The target is putative ripening-related protein 6 from Cryptomeria japonica.

Target sequence: MMMTMCTSASERRGRLTVNSFEKGGDGGGPSACDGHFHSNKEHWVALPPPTFHHNSNCFRKVKISARGKSTVATVIDECAKPCKDDIVDASESVWKALGVHPGSNDFGLMPITWHFIS

Starting minibinder: DYKKALKEMEKLLKKLGFKDELLVGIFKAYKRIVKVMEKGGKGEEYPDEDDLAFVAQKFLRKYQRRYQ

The two are predicted to dock like this:
């Protein structure tokens, strides 16, 4: 039986929030990883301090899963407090790729699973 | 007071005619979290006042930077 191989030790439970990585957006200053602002049309995430790990996870890819869909995003910033440790703070394009638009009941805060893939 | 914050967000959206899809979405998320909290529940997965503060902060920052 392959059940133990379907339960990855690296798979994480979390909650997805929405963030702007653009200049003048709601995410604050430029990326902690590269000092630049980034387009919300690209798949970006900011991670809380324990998972951002002092920039060591900058530019790594994460696979995010919810509602039977998955997408890949790039770690580009730190999500500082009041960002809780289970948050993945993602651009609007990540939400759209998971099939969740601003009018959806789940938009803005929803359960996900995720893991690093690079 | 999160009920006061909810009313403030609604007032701001009325000024925009409820046309900013992202801000409306964030407001709906805030409202949904309030409803879930009012029904009760506990645990790490259950939203709380810190989650409300985080969502409200994003609404206000987005509004202030874009419309003020």
């Amino acid at each position: 039986m392959m059940m133990t191989m379907c339960t990855s030790a690296s798979e994480r439970r979390g909650r997805l929030t929405v963030n702007s990585f653009e200049k003048g957006g709601d995410g604050g200053g430029p990326s902690a990883c590269d000092g630049h602002f980034h387009s919300n049309k690209e798949h970006w995430v900011a991670l809380p301090p324990p998972t951002f790990h002092h920039n060591s996870n900058c530019f790594r890819k994460v696979k995010i899963s919810a509602r039977g869909k998955s997408t890949v995003a790039t770690v580009i910033d730190e999500c500082a407090k009041p960002c809780k440790d289970d948050i993945v703070d993602a651009s609007e394009s990540v939400w759209k790729a998971l099939g969740v638009h601003p009018g959806s009941n789940d938009f803005g805060l929803m359960p996900i699973t995720w893991h690093f893939i690079s | 007071d999160y009920k006061k914050a909810l009313k403030e967000m609604e007032k701001l959206l009325k000024k925009l005619g409820f046309k900013d899809e992202l801000l409306v979405g964030i407001f709906k998320a805030y409202k949904r979290i309030v409803k879930v909290m009012e029904k009760g529940g506990k645990g790490e997965e259950y939203p709380d006042e810190d989650d409300l503060a985080f969502v409200a902060q994003k609404f206000l920052r987005k509004y202030q930077r874009r419309y003020q």

Nothing here was measured in a lab: every structure and every effect on binding is a computational prediction.

What do E21D and L22E do to the binder's second helix, where Glu21 rests on target Pro102 and Leu22 on target Phe107?

Result: The variant is a far poorer predicted binder, so the start remains the working design. No reliable pose emerges. Putting a charge against an aromatic ring may be costly, though the two mutations cannot be separated.

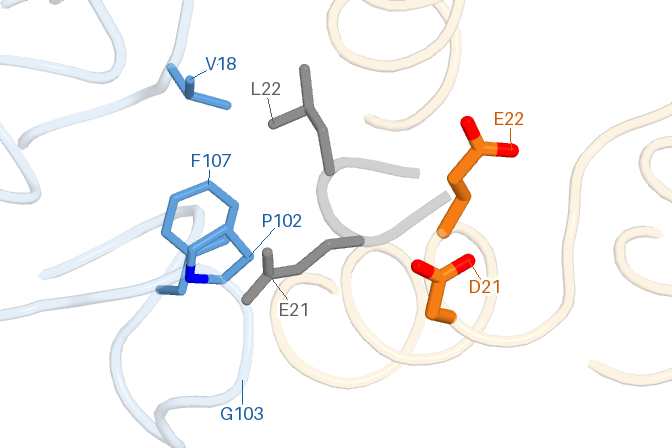
L22E and E21D overlaid on the earlier pose near target Val18, Pro102 and Phe107, with old side chains gray, new ones orange and target residues blue. Throughout, dashed lines are the polar contacts of just the one model drawn; the text goes by what most predictions agree on, which may be fewer bonds.

Binder Pro47, in a loop, only grazes target Arg15 and Leu109. How does P47Y fare?

Result: It is predicted to improve binding and joins the working design. Tyr47 settles against target Leu109, probably because its larger ring covers hydrophobic surface that proline could hardly reach.

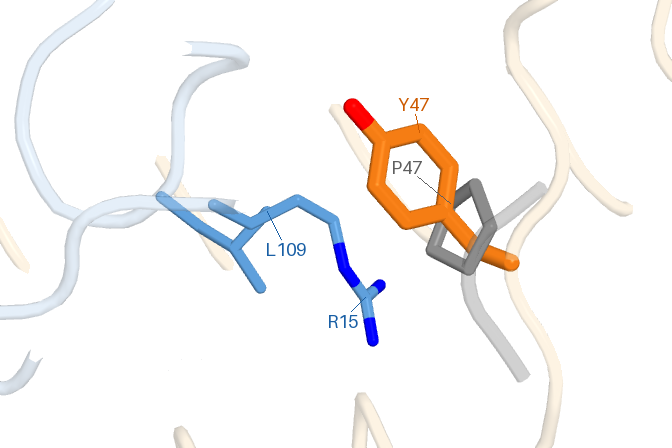
P47Y beside target Arg15 and Leu109.

What about G25Y with F54M? Binder Gly25 skims target Pro102 and Phe107, while Phe54, on the binder's third helix, lies against target Thr17, Cys79, Pro82 and Cys83.

Result: The calculation strongly disfavors the pair. Tyr25 meets target Pro102, Gly103 and Phe107, but Met54 keeps only Pro82 of its old partners, shifting toward Lys84 and Ile87. Losing the ring's fit, crowding position 25, or both could be responsible.

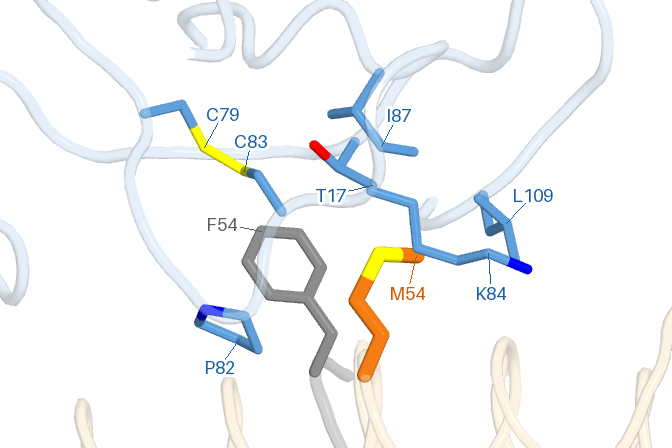
F54M among target Thr17, Cys79, Pro82, Cys83, Lys84 and Ile87.

On the second helix, binder Ala29 sits against target Gly108. What happens with A29I?

Result: Predicted binding is much weaker. Ile29 still touches that glycine, but binder Ile26, Arg32 and Arg65 all lose contacts, suggesting that isoleucine is too bulky for such a close approach to the target backbone.

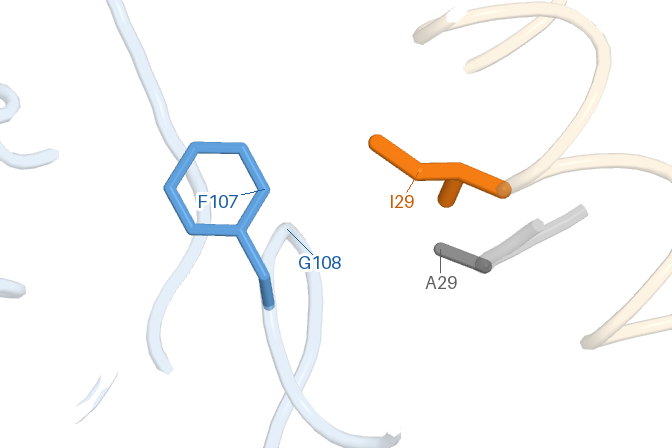
A29I next to target Phe107 and Gly108.

How does F54M do alongside D50N? Binder Asp50 leans on target Lys84, beside the patch that Phe54 covers.

Result: This pair is predicted to impair binding severely. Asn50 hardly reaches target Lys84, Met54 rests only on target Ile87, and binder Lys58 loses its hydrogen bond to target Asn19. Both F54M rounds lose that bond, hinting that the ring helps position its neighbors.

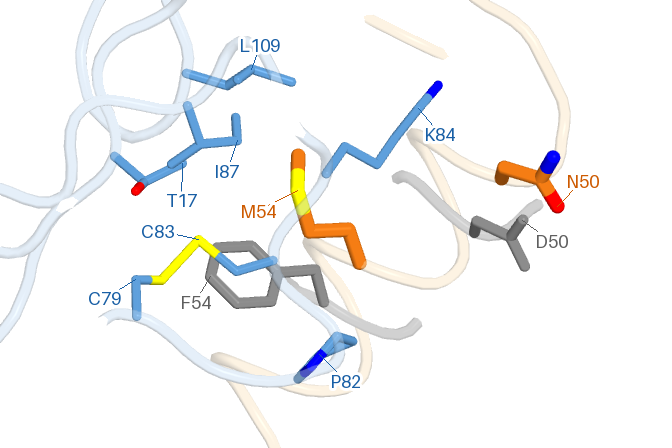
F54M and D50N near target Pro82, Cys83, Lys84 and Ile87.

Binder Tyr46, in the loop, brushes target Arg15, and binder Lys62 forms a salt bridge with target Asp26. What follows from Y46E and K62Y?

Result: Predicted binding is about the same, and neither mutation is kept. Glu46 stays peripheral. Tyr62 lies against target Asp26 and Ser20 and hydrogen-bonds to the Ser20 backbone, perhaps offsetting the lost salt bridge.

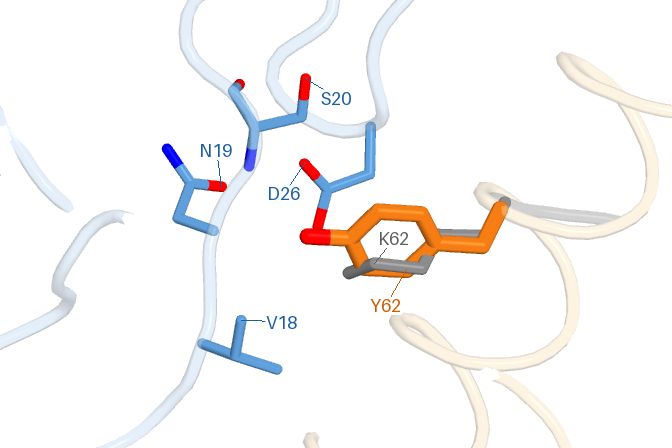
K62Y with target Val18, Asn19, Ser20 and Asp26.

Does F27Y matter, at a second-helix position with no lasting contact with the target?

Result: The calculation is essentially indifferent, and Phe27 stays. Tyrosine finds no steady partner on the target either, so its hydroxyl appears to add nothing.

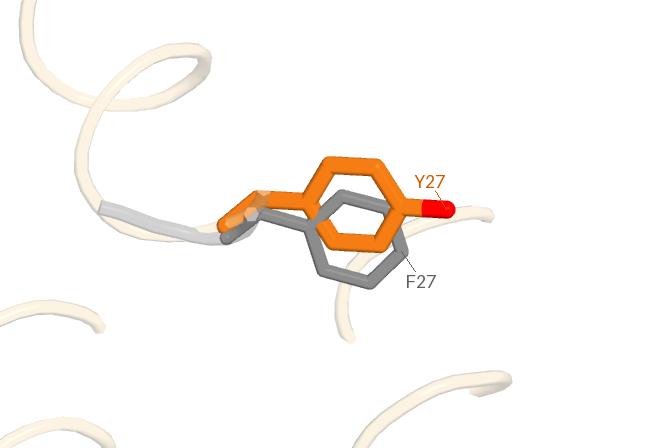
F27Y, with no target residue near enough to draw.

Binder Gln57, on the third helix, touches target Pro82. What does trimming it with Q57A do?

Result: Predicted binding hardly changes, and Gln57 stays. Alanine gives up the contact, which suggests that it contributes little.

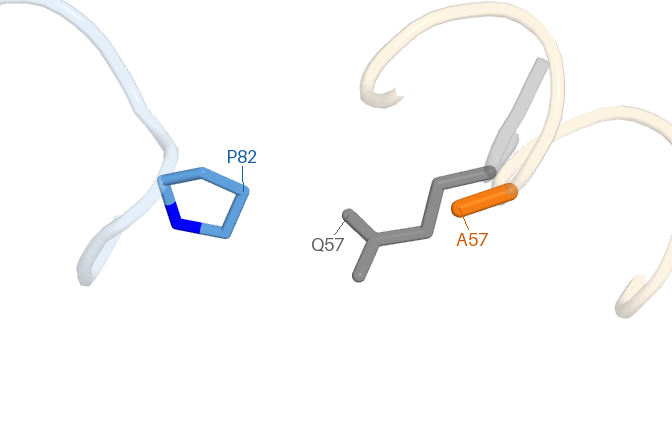
Q57A beside target Pro82.

What if G25W, K58M, R61Y and K62R arrive together? Binder Gly25 skims target Pro102 and Phe107, and binder Arg61 and Lys62 meet target Asp26. Binder Lys58 hydrogen-bonds to the target's Val18 backbone and Asn19, and pairs with its Asp89.

Result: The variant is predicted to bind far more weakly. The pose shifts, with Trp25 spreading over target Val18, Glu92, Pro102 and Phe107, and Met58 and Tyr61 meeting target Pro82. Arg62 takes over Lys58's polar partners, but binder Asp48 loses its salt bridge to target Lys84. Rebuilding the network from another helical turn may pull the binder out of register.

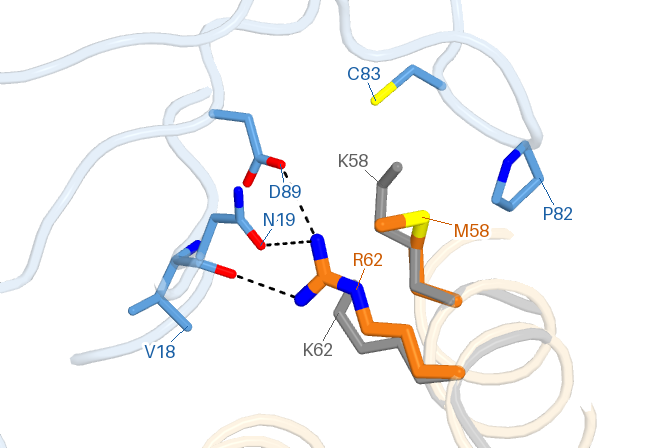
K58M and K62R near target Val18, Asn19, Pro82 and Asp89, with the old binder overlaid on the new pose.

How about G25F, R32N, D51Y and R65L? Binder Gly25 lies near target Phe107, and binder Arg32 hydrogen-bonds to the target backbone at Asn105, Asp106, Phe107 and Leu109. The binder's Asp51 pairs with target Arg15 and Lys84, and its Arg65 bonds to the backbone of target Gly25.

Result: The set is heavily disfavored by the calculation, which cannot place the binder with confidence. Removing so many polar anchors is a plausible cause, but no single mutation can be blamed.

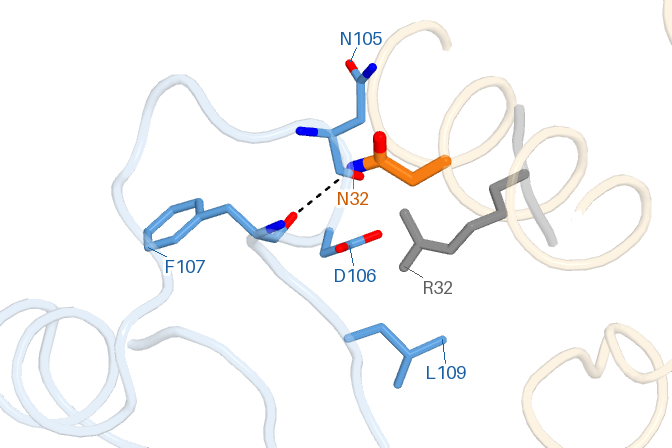
R32N with target Asn105, Asp106, Phe107 and Leu109.

Binder Leu22 touches target Phe107, and binder Lys58 links target Val18, Asn19 and Asp89. What comes of L22D and K58H?

Result: This is a much poorer predicted binder, with no dependable pose. Histidine is shorter than lysine and mostly uncharged, while aspartate suits an aromatic neighbor poorly, so either could contribute.

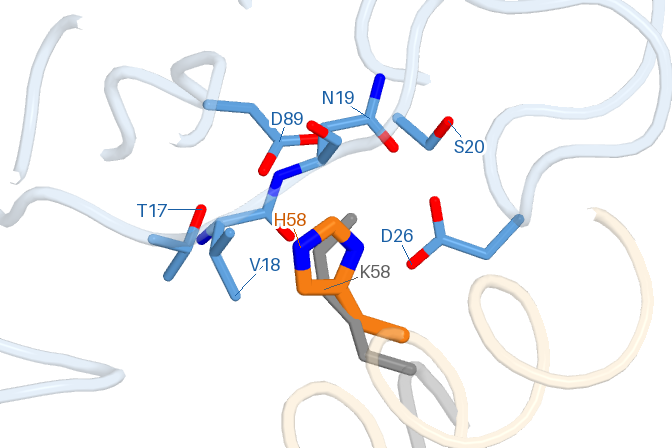
K58H overlaid on the earlier pose near target Val18, Asn19 and Asp89.

What do G25A, A29V, K62Y and R66K do together? In the binder, Gly25 skims target Pro102 and Phe107, Ala29 meets target Gly108, Lys62 pairs with target Asp26, and Arg66 has no steady partner.

Result: The variant is predicted to bind more tightly and becomes the working design. Ala25 rests on target Phe107, Val29 reaches target Leu109 as well as Gly108, Tyr62 lies on target Asp26, and Lys66 grazes target Gly24. Modest growth on the second helix may fill space without the crowding suspected for Ile29, though the credit belongs to the set.

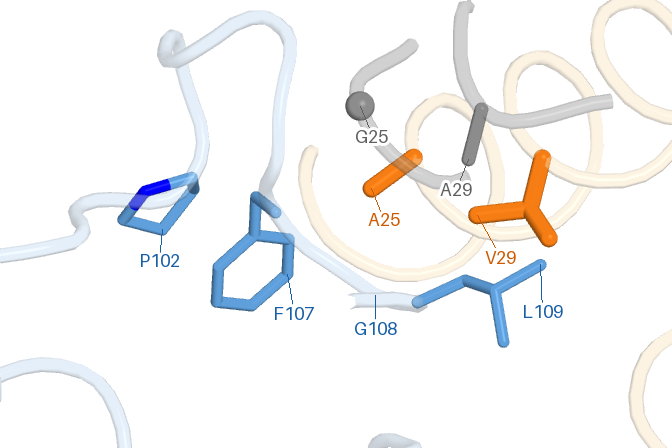
A29V and G25A facing target Pro102, Phe107, Gly108 and Leu109.

Binder Gln57 now only brushes target Lys81 and Pro82. Does Q57E make a difference?

Result: Predicted binding stays about level, so the mutation is set aside. Glu57 touches target Pro82 but forms no salt bridge with Lys81, again suggesting a tolerant position.

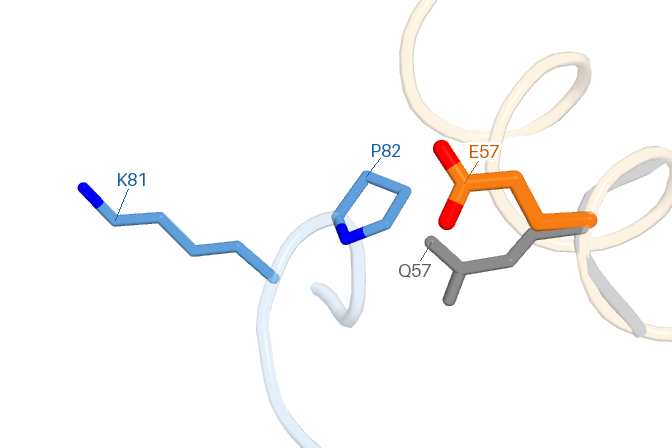
Q57E beside target Lys81 and Pro82.

What about A25E with R65E? Binder Ala25 touches target Phe107, while binder Arg65 lies along target Gly24 and Gly28, bonding to the latter's backbone.

Result: The pair is favored by the calculation and is carried forward. Glu25 lies across target Pro102 and Phe107 and hydrogen-bonds to the Gly103 backbone. Glu65 bonds to the backbone of target Gly27, despite the like charge of nearby Asp26. Exposed backbone amides in these loops may suit carboxylates, though neither mutation is tested alone.

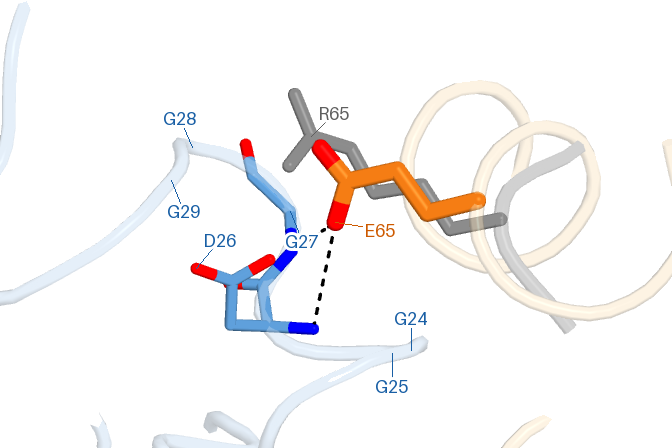
R65E along the target loop from Gly24 to Gly29.

Binder Val29 sits against target Gly108 and Leu109. How does V29K compare?

Result: It is predicted to impair binding greatly. Lys29 hydrogen-bonds to the target backbone at Pro102, Gly103 and Ser104, but the pose shifts and binder Glu21 and Leu22 lose contacts. A long, charged side chain apparently cannot replace the compact fit.

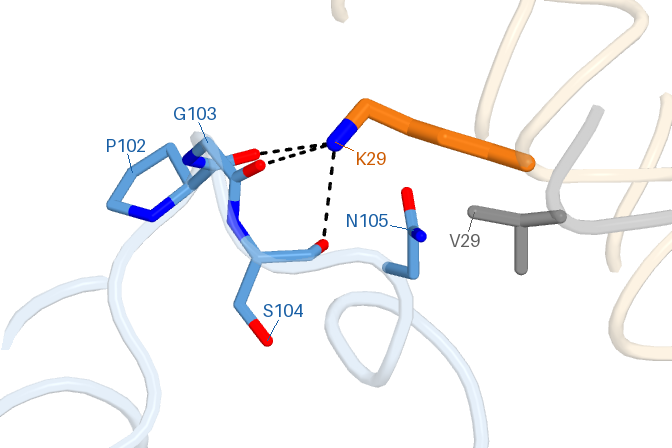
V29K near target Pro102, Gly103 and Ser104, with the old binder overlaid on the new pose.

What happens with R32K and F54Y? Binder Arg32 bonds to the backbone of target Asn105 and Leu109, and binder Phe54 covers target Thr17, Cys79, Pro82, Cys83 and now Ile87.

Result: Modelled binding is far weaker. Lys32 keeps only the bond to target Asn105, while Tyr54 gains a hydrogen bond to target Asp89 but leaves Ile87. Lysine may lack arginine's span, and burying a hydroxyl may cost more than its bond repays.

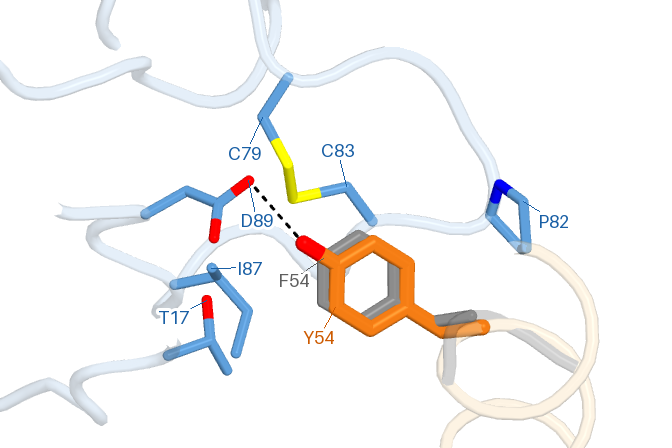
F54Y among target Thr17, Cys79, Pro82, Cys83, Ile87 and Asp89.

Binder Asp48, in the loop, forms a salt bridge with target Lys84, next to the patch under binder Phe54. What is the effect of D48W and F54L?

Result: The calculation strongly disfavors this variant and finds no trustworthy pose. Tryptophan cannot form the salt bridge and leucine lacks a flat ring, and either loss might matter.

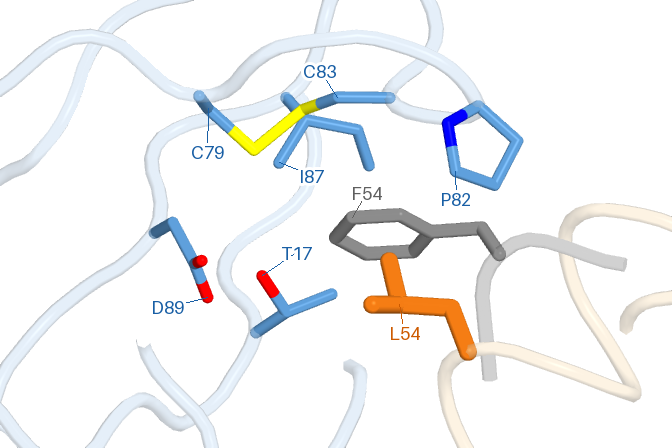
F54L with target Thr17, Cys79, Pro82, Cys83 and Ile87.

How do I33F and F54V fare, given that binder Ile33 touches target Leu109 and binder Phe54 covers the patch around target Pro82?

Result: They make a far poorer predicted binder, whose placement is uncertain. Valine probably underfills the patch, and Phe33 may crowd its surroundings.

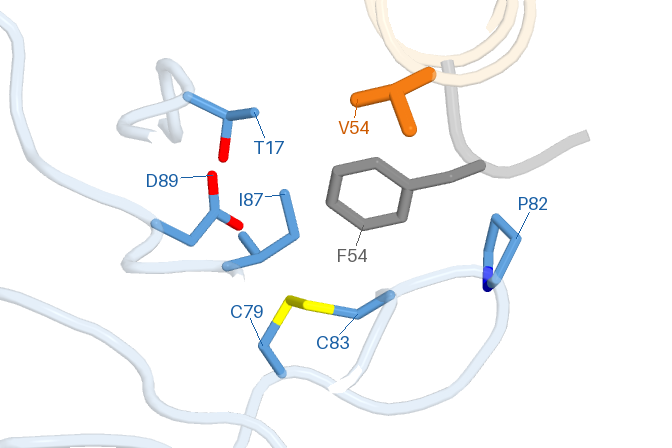
F54V with target Thr17, Cys79, Pro82, Cys83 and Ile87.

The best design overall is the working design from the A25E and R65E round. It differs from the start by G25E, A29V, P47Y, K62Y, R65E and R66K, and is a far better predicted binder with a confidently modelled interface.

Final sequence: DYKKALKEMEKLLKKLGFKDELLVEIFKVYKRIVKVMEKGGKGEEYYDEDDLAFVAQKFLRYYQEKYQ

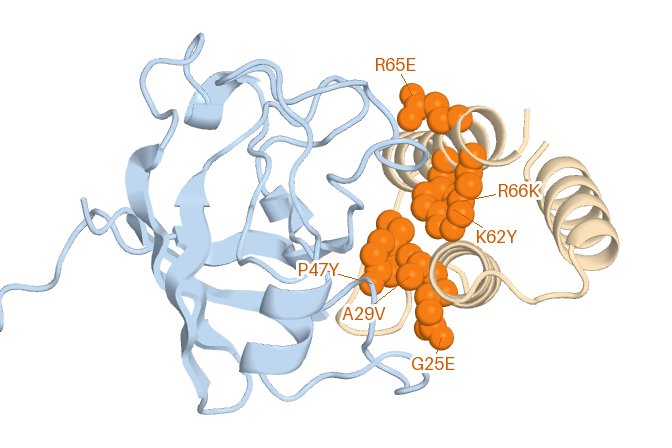
The final complex, with the target pale blue, the binder pale orange and side chains that differ from the start as orange spheres.

So what does this target want? The predictions favor phenylalanine at binder position 54, over target Thr17, Cys79, Pro82, Cys83 and Ile87. They also favor keeping the binder's polar anchors: Arg32 against the target backbone, Lys58 at target Val18, Asn19 and Asp89, and Asp48 and Asp51 at target Lys84, with Asp51 also reaching target Arg15. Every round that replaces one of these residues is strongly disfavored, although each includes other mutations.

Around target Leu109, the predictions favor hydrophobic cover from binder Tyr47, the only gain isolated by a single mutation, and a small nonpolar residue such as valine at position 29. Glutamates at binder positions 25 and 65 are favored as a pair, while positions 27 and 57 tolerate the changes tried. The calculations argue against isoleucine or lysine at position 29 and, less directly, against acids at 22 and large aromatics at 25. New contacts appear to be worth little when they displace the ones already holding the binder in place.